# Reading a Charged Rim and a Greasy Strand: Nanobody Mutants on a Spiroplasma tRNA-Binding Protein

This site asks a binder to solve two chemical problems at once. Part of it is charged, with an arginine beside a glutamate and several lysines in nearby loops. Part of it is nonpolar strand surface, rich in leucine and methionine. A good partner has to answer the charges without burying any unpaired, and still cover the greasy patch.

The target is a YtpR family tRNA-binding protein from unclassified Spiroplasma, possibly one domain of it. The binder is a nanobody, numbered here sequentially along its chain. Every structure and every outcome below is a structure prediction model's opinion of the interface, not a laboratory measurement, and whether any of these designs really binds is unknown.

Target sequence: MGCSLLFGVQSFPFNINQQPQFIVGKILERKKHPNSDKLNICQVDIGLSTEQIICGADNCDIGQLVVVARVGAIMPSCLKIVPSELRGIISNGMLCSERELGLPITIIGKKIMLLSKQQYHLGNSFWKEYYNGQN

Starting nanobody: QVQLVQSGGGLVQAGGSLRLSCAASVRLSSRYFMGWYRQAPGKQRELVADINAGGIATYADSGKGRFTISRDNAKNTVYLQMNRLKPEDTAVYYCHAEANLQYGEEAWGQGTQVTVSS

In the starting model, binder Phe33 packs on target Arg99 and Glu100, while binder Asp50 and Glu98 both form salt bridges with Arg99. In CDR3, binder Asn100, Leu101, Gln102 and Tyr103 cover target residues including Leu79, Leu86, Met94 and Ala57. This is the first baseline.

## Phe33→Met + Gly35→Leu + Gly104→His

This mutant is a predicted loss, and the baseline stays. Before the mutations, Phe33 packs on target Arg99 and Glu100, Gly35 grazes Arg99, and Gly104 skims Lys38, Leu39 and Lys110. Afterwards the model cannot place the binder with confidence, so no new contacts can be read. One inference is that leucine at 35 crowds a spot where glycine has no side chain, but the three mutations are not separated.

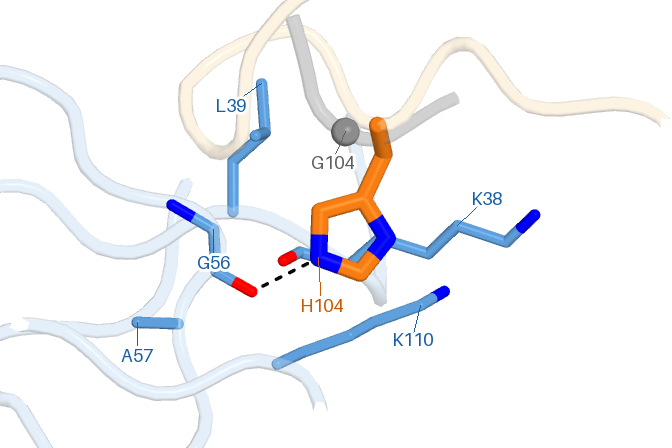
Close-up of Gly104→His, with the old side chain in gray, the new one in orange and target residues, including Lys38, Leu39 and Lys110, in blue. Throughout, dashed lines are the polar contacts of just the one model drawn; the discussion ignores those that don't recur across predictions.

## Gly35→Leu + Gln102→Ile

Again the result is a predicted loss, with the baseline unchanged. Gln102 starts out packed on target Leu86 and Met94; in the mutant its replacement has no reliable position. Isoleucine suits nonpolar neighbours but cannot hydrogen-bond as glutamine can, which may matter here. Leu35 is present too, so the blame cannot be assigned.

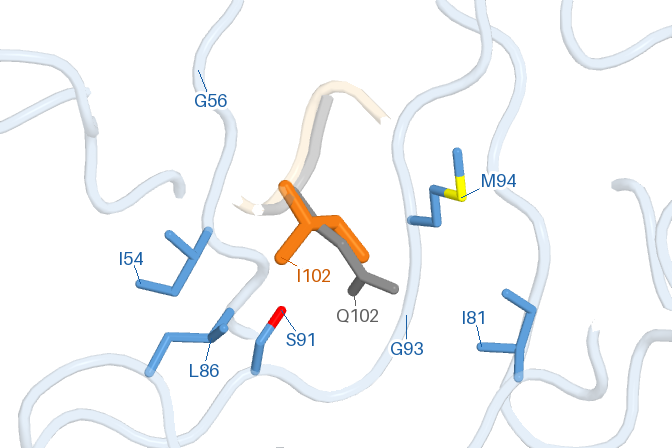
Close-up of Gln102→Ile, with target residues including Leu86, Gly93 and Met94.

## Phe33→Val + Leu101→Val

The double mutant is a predicted loss and is not carried forward. In the baseline, Leu101 packs on target Ala57 and Lys110, and its backbone hydrogen-bonds to Gly56 and Glu100. The mutant's interface is not confidently modelled. Valine is smaller than either residue it replaces, so lost coverage is a reasonable inference, though neither position is tested alone.

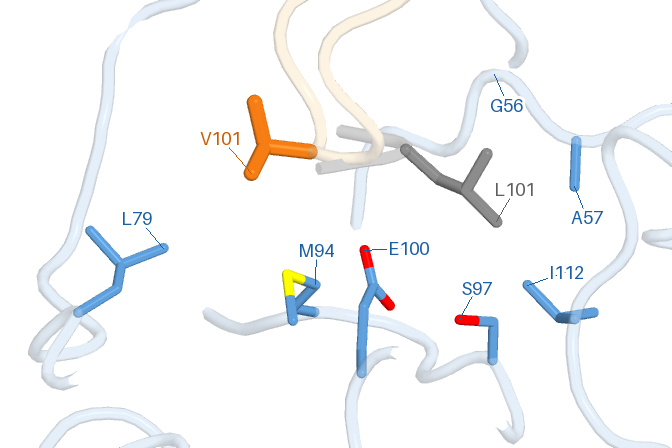
Close-up of Leu101→Val, with target residues including Gly56, Ala57 and Glu100.

## Gly54→Ala + Thr58→Asn

This pair brings a large predicted gain, and both mutations enter the baseline. Gly54 only brushes target Pro76 and Ser77; Ala54 packs on Ser77. Asn58 now lightly meets Ile105, where Thr58 had no steady partner. There are costs: Asp50 no longer packs on Arg99, though its salt bridge remains, and Asn100 no longer packs on Leu79. The added methyl group of alanine plausibly helps, but the contact changes are small beside the size of the gain.

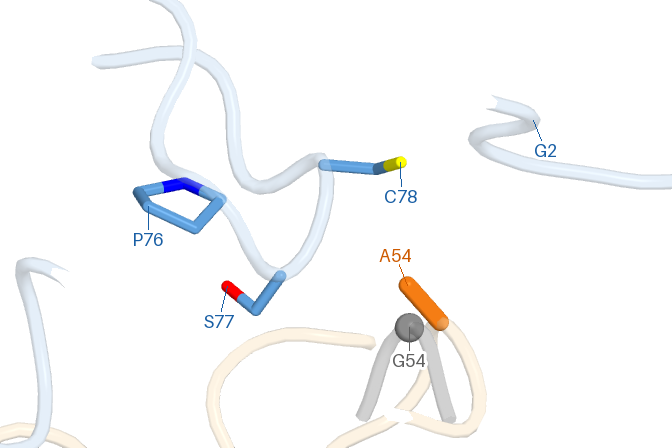
Close-up of Gly54→Ala, with target residues including Pro76 and Ser77.

## Asn100→Ile + Leu101→Gly

Here the prediction is a large loss, so the baseline holds. The binder is still placed. Ile100 keeps its packing on target Glu100 but gives up Met94 and the hydrogen bond to Glu100. Gly101 retains the backbone hydrogen bonds to Gly56 and Glu100, yet all of leucine's packing on Gly56, Ala57 and Lys110 disappears. Binder Glu98 also loses its salt bridge with Lys110. The likeliest inference is that backbone bonds alone do not replace a missing side chain at 101, although Ile100 may contribute.

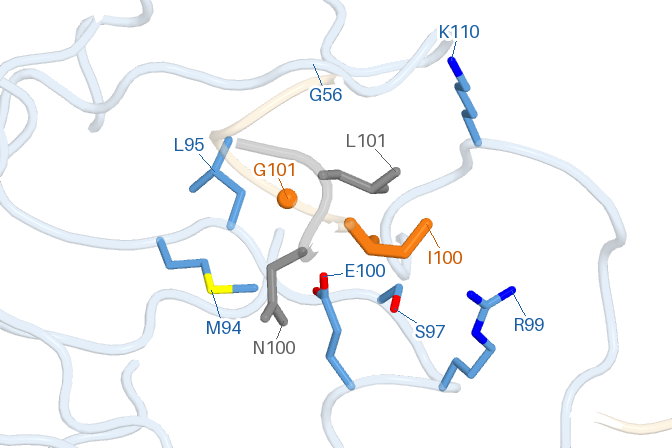
Close-up of Asn100→Ile and Leu101→Gly, with target residues including Gly56, Met94, Glu100 and Lys110.

## Phe33→Met + Asn52→Trp + Asn100→Asp

The triple mutant is a large predicted loss, leaving the baseline as it was. Asn52 had packed on target Ser77, and Asn100 had packed on Met94 and Glu100 with a hydrogen bond to the latter. None of these contacts survives in a trustworthy model. Asp100 would put a negative charge near target Glu100, and repulsion is a fair inference, but Met33 and Trp52 are equally untested alone.

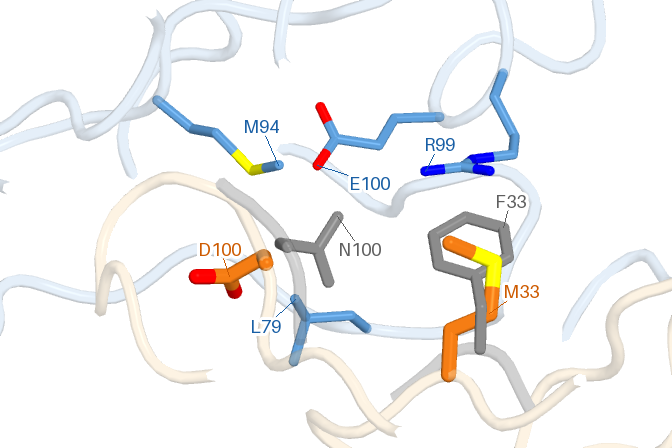
Close-up of Asn100→Asp and Phe33→Met, with target residues Leu79, Met94, Arg99 and Glu100.

## Phe33→Trp + Leu101→Tyr + Gln102→Phe

With three larger aromatic side chains, this mutant shows a large predicted loss; the baseline remains. Gln102 in the baseline packs on target Leu86 and Met94 and its side chain hydrogen-bonds to the backbone of Gly93. Phenylalanine cannot make that bond, a plausible part of the problem. The model offers no dependable arrangement for any of the three new residues.

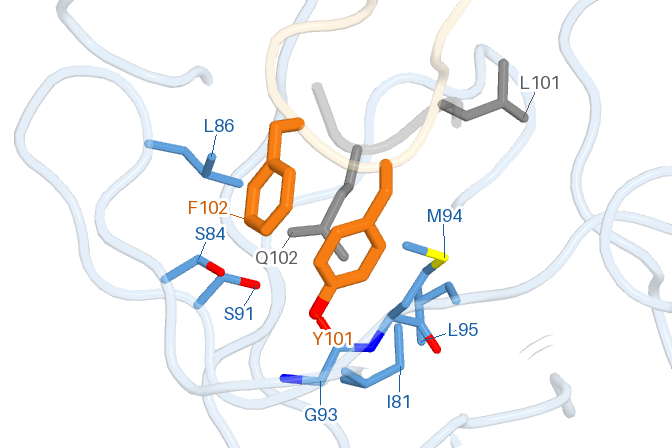
Close-up of Leu101→Tyr and Gln102→Phe, the mutant laid onto the earlier design's pose, with target residues including Leu86, Gly93 and Met94.

## Phe33→Glu + Asp50→Trp + Ala54→Tyr

This combination is a large predicted loss and is set aside. Asp50 forms a salt bridge with target Arg99, and Ala54 packs on Ser77; after mutation the binding arrangement is uncertain. Tryptophan carries no charge to pair with Arg99, so losing that partner is a likely factor. Glu33 and Tyr54 cannot be excluded.

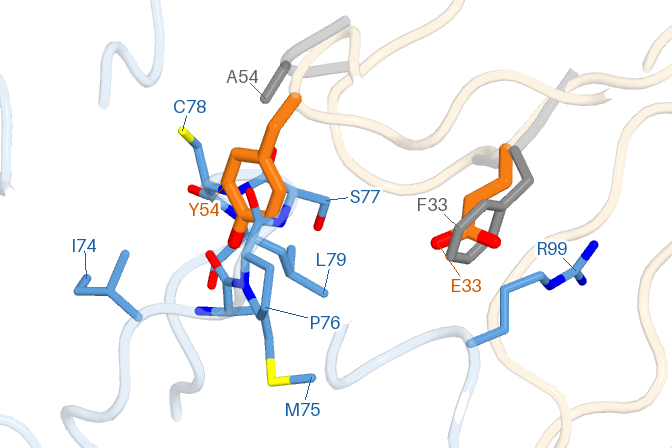
Close-up of Ala54→Tyr and Phe33→Glu, the mutant laid onto the earlier design's pose, with target residues including Pro76, Ser77 and Arg99.

## Phe33→Trp + Asn52→Asp + Gly104→Ser

Once more the outcome is a large predicted loss, and the baseline is kept. Phe33 had packed on target Arg99 and Glu100, Asn52 on Ser77, while Gly104 merely touched Lys38, Leu39 and Arg87. Confidence in the whole interface goes. Trp33 keeps an aromatic ring but is bulkier, so a poor fit is possible; the contacts cannot say which mutation matters most.

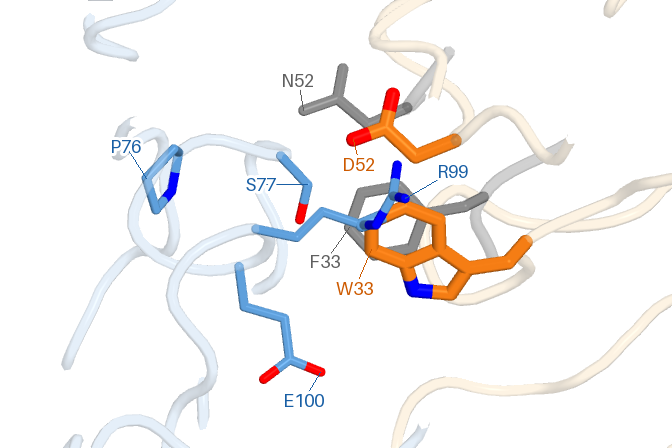
Close-up of Phe33→Trp and Asn52→Asp, with target residues Pro76, Ser77, Arg99 and Glu100.

## Ser30→Lys + Phe33→Asp + Leu101→Phe

The model gives this mutant a large predicted loss, and nothing is carried forward. Ser30 lightly contacts target Ser77, Cys78 and Leu79, and Leu101 packs on Gly56, Ala57 and Lys110. No replacement can be positioned securely. Asp33 swaps a nonpolar ring for a negative charge near target Glu100, which may be unfavourable, but the other two mutations share the result.

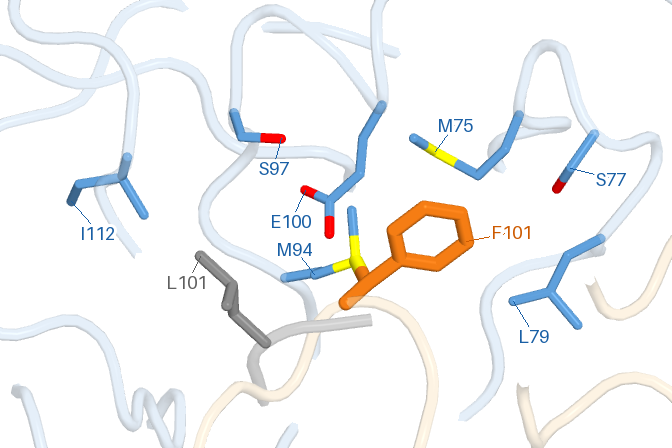
Close-up of Leu101→Phe, with target residues including Leu79, Met94 and Glu100.

## Asn52→Thr + Asn58→Tyr + Tyr103→Phe

This is a large predicted loss, with no change to the baseline. Asn52 packs on target Ser77, Asn58 just reaches Ile105, and Tyr103 packs on Leu86. In the mutant, the binder's placement is no longer reliable. Phe103 keeps the ring and loses only the hydroxyl, so the old contacts do not explain so large a drop.

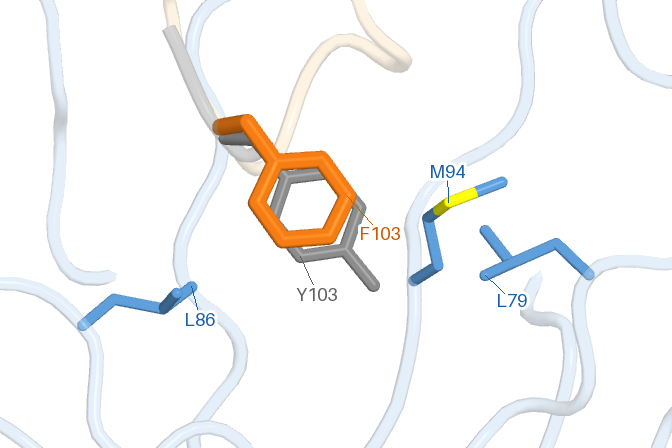
Close-up of Tyr103→Phe, with target residues Leu79, Leu86 and Met94.

## Arg31→Lys + Ala53→Tyr + Asn100→Tyr

The triple mutant is a predicted gain, and all three mutations join the baseline. Lys31 packs on target Leu79 just as Arg31 did, and Tyr53 touches Ser77 as lightly as Ala53. The visible change is at 100: Tyr100 keeps Met94 and Glu100, adds packing on Met75 and Leu79, and trades the hydrogen bond to Glu100 for one to Ser77. Nearby, Leu101 gains Lys111, and Gln102 gains packing on Ile54 and a hydrogen bond to its backbone. Tyrosine's larger aromatic surface probably helps, though the other two mutations are not ruled out.

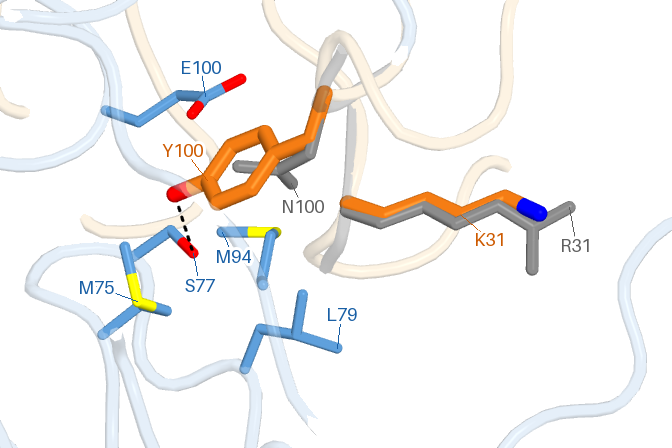
Close-up of Asn100→Tyr and Arg31→Lys, with target residues Met75, Ser77, Leu79, Met94 and Glu100.

## Phe33→His + Gly104→Thr

This pair is a predicted loss, so the baseline stands. Thr104 does improve its local contacts, packing on target Lys38 and Leu39 where glycine only skimmed them. His33, however, packs on Arg99 alone, without Glu100, and Gln102 loses its packing on Ile54. Histidine's smaller, more polar ring may cover this spot less well than phenylalanine.

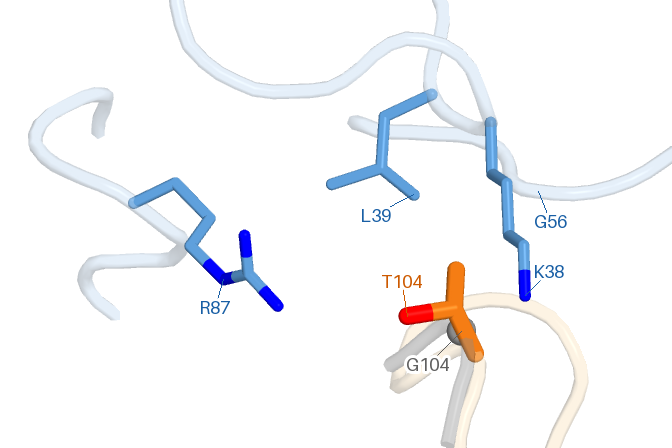
Close-up of Gly104→Thr, with target residues including Lys38 and Leu39.

## Ser30→Asn + Phe33→Tyr + Ala57→Gly

Here too the model reports a predicted loss, and the baseline is retained. Yet Asn30 keeps its backbone hydrogen bond to target Ser77 and its packing on Leu79, and adds a side-chain bond to the backbone of Cys78. Tyr33 keeps Arg99 and Glu100 and gains hydrogen bonds to their backbones. Binder residue 57 has no steady target contact in either form. The contacts do not explain this result.

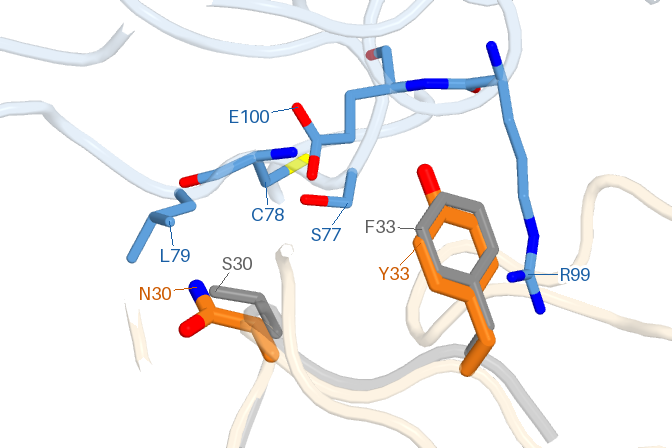
Close-up of Ser30→Asn and Phe33→Tyr, with target residues Ser77, Cys78, Leu79, Arg99 and Glu100.

## Tyr100→Ile + Gly104→Pro

This double mutant is a predicted gain, and both mutations enter the baseline. Ile100 packs on target Met94 and Glu100 but drops Met75, Leu79 and the hydrogen bond to Ser77. Pro104 packs on Lys38 and Leu39, which Gly104 barely met. Elsewhere, Leu101 loses Gly56, Gln102 loses its packing on Ile54, and binder Glu106 loses a salt bridge with Lys110. Proline's added nonpolar surface may help, but more contacts vanish than appear, so the count alone does not account for the gain.

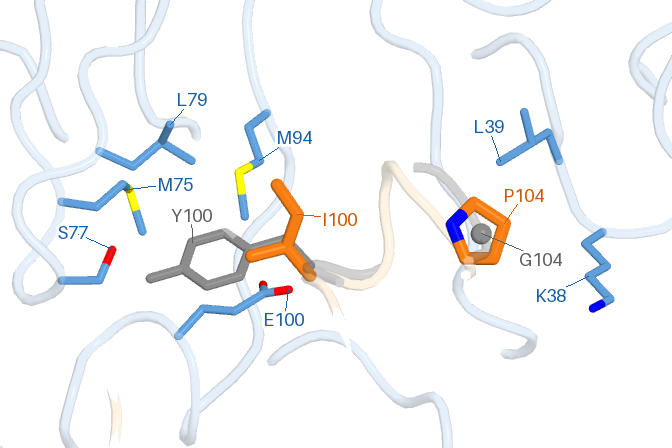
Close-up of Tyr100→Ile and Gly104→Pro, with target residues including Lys38, Leu39, Met94 and Glu100.

## Ser30→Leu + Phe33→Asp + Glu98→Arg

The outcome is a large predicted loss, and the baseline does not move. Glu98 forms salt bridges with target Arg99 and Lys110; no confident interface remains once it is replaced. Arg98 would set positive charge against positive charge, so repulsion is a strong candidate, with Leu30 and Asp33 as possible contributors.

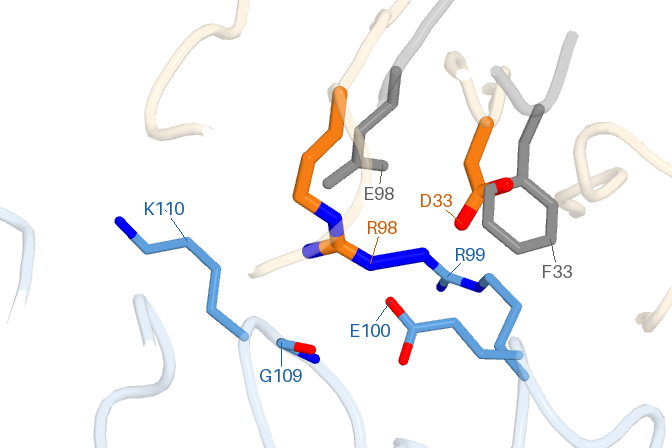
Close-up of Glu98→Arg and Phe33→Asp, with target residues Arg99, Glu100, Gly109 and Lys110.

## The final design

The overall best is the baseline after Tyr100→Ile + Gly104→Pro. Relative to the start it carries Arg31→Lys, Ala53→Tyr, Gly54→Ala, Thr58→Asn, Asn100→Ile and Gly104→Pro. It is a large predicted gain over the starting design, with a confidently modelled interface.

Final nanobody: QVQLVQSGGGLVQAGGSLRLSCAASVRLSSKYFMGWYRQAPGKQRELVADINYAGIANYADSGKGRFTISRDNAKNTVYLQMNRLKPEDTAVYYCHAEAILQYPEEAWGQGTQVTVSS

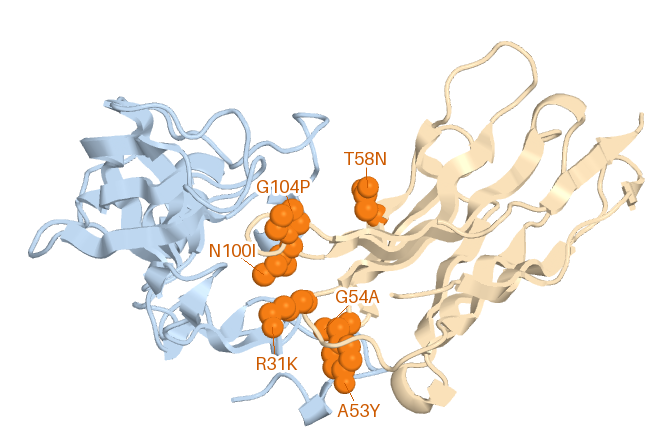
The whole final complex, with the target in pale blue, the binder in pale orange and the side chains that differ from the start as orange spheres.

## What this target wants from a binder

The predictions favor acids facing the target's basic residues. Asp50 pairs with Arg99, and Glu98 with Arg99 and Lys110. The mutants that replace them with tryptophan or arginine lose heavily, though always alongside other mutations.

Between those charges, Phe33 is the safest choice on Arg99 and Glu100. Methionine, valine, tryptophan, histidine, tyrosine and both acids all appear only in losing combinations, and tyrosine does so despite extra hydrogen bonds. Good-looking contacts are therefore no guarantee.

In CDR3, keep Leu101 for its packing on Ala57 and Lys110; valine, glycine, tyrosine and phenylalanine all accompany losses. Keep Gln102, which in the final model packs on Leu86 and Met94 and hydrogen-bonds to Ser91 and the backbones of Ile54 and Gly93. Position 100 is more permissive: tyrosine and isoleucine each feature in a gain, but isoleucine also features in a loss beside Gly101, and aspartate near Glu100 looks risky. At 104, proline on Lys38 and Leu39 is favored, with its credit shared with Ile100.

Around Ser77, small or modest side chains do best: Ala54 and Asn52 pack there, while larger or charged replacements appear in losing mutants. Gly35 is best left alone, since leucine there accompanies two losses. Above all, avoid like charges facing each other and avoid stripping side chains from the CDR3 core.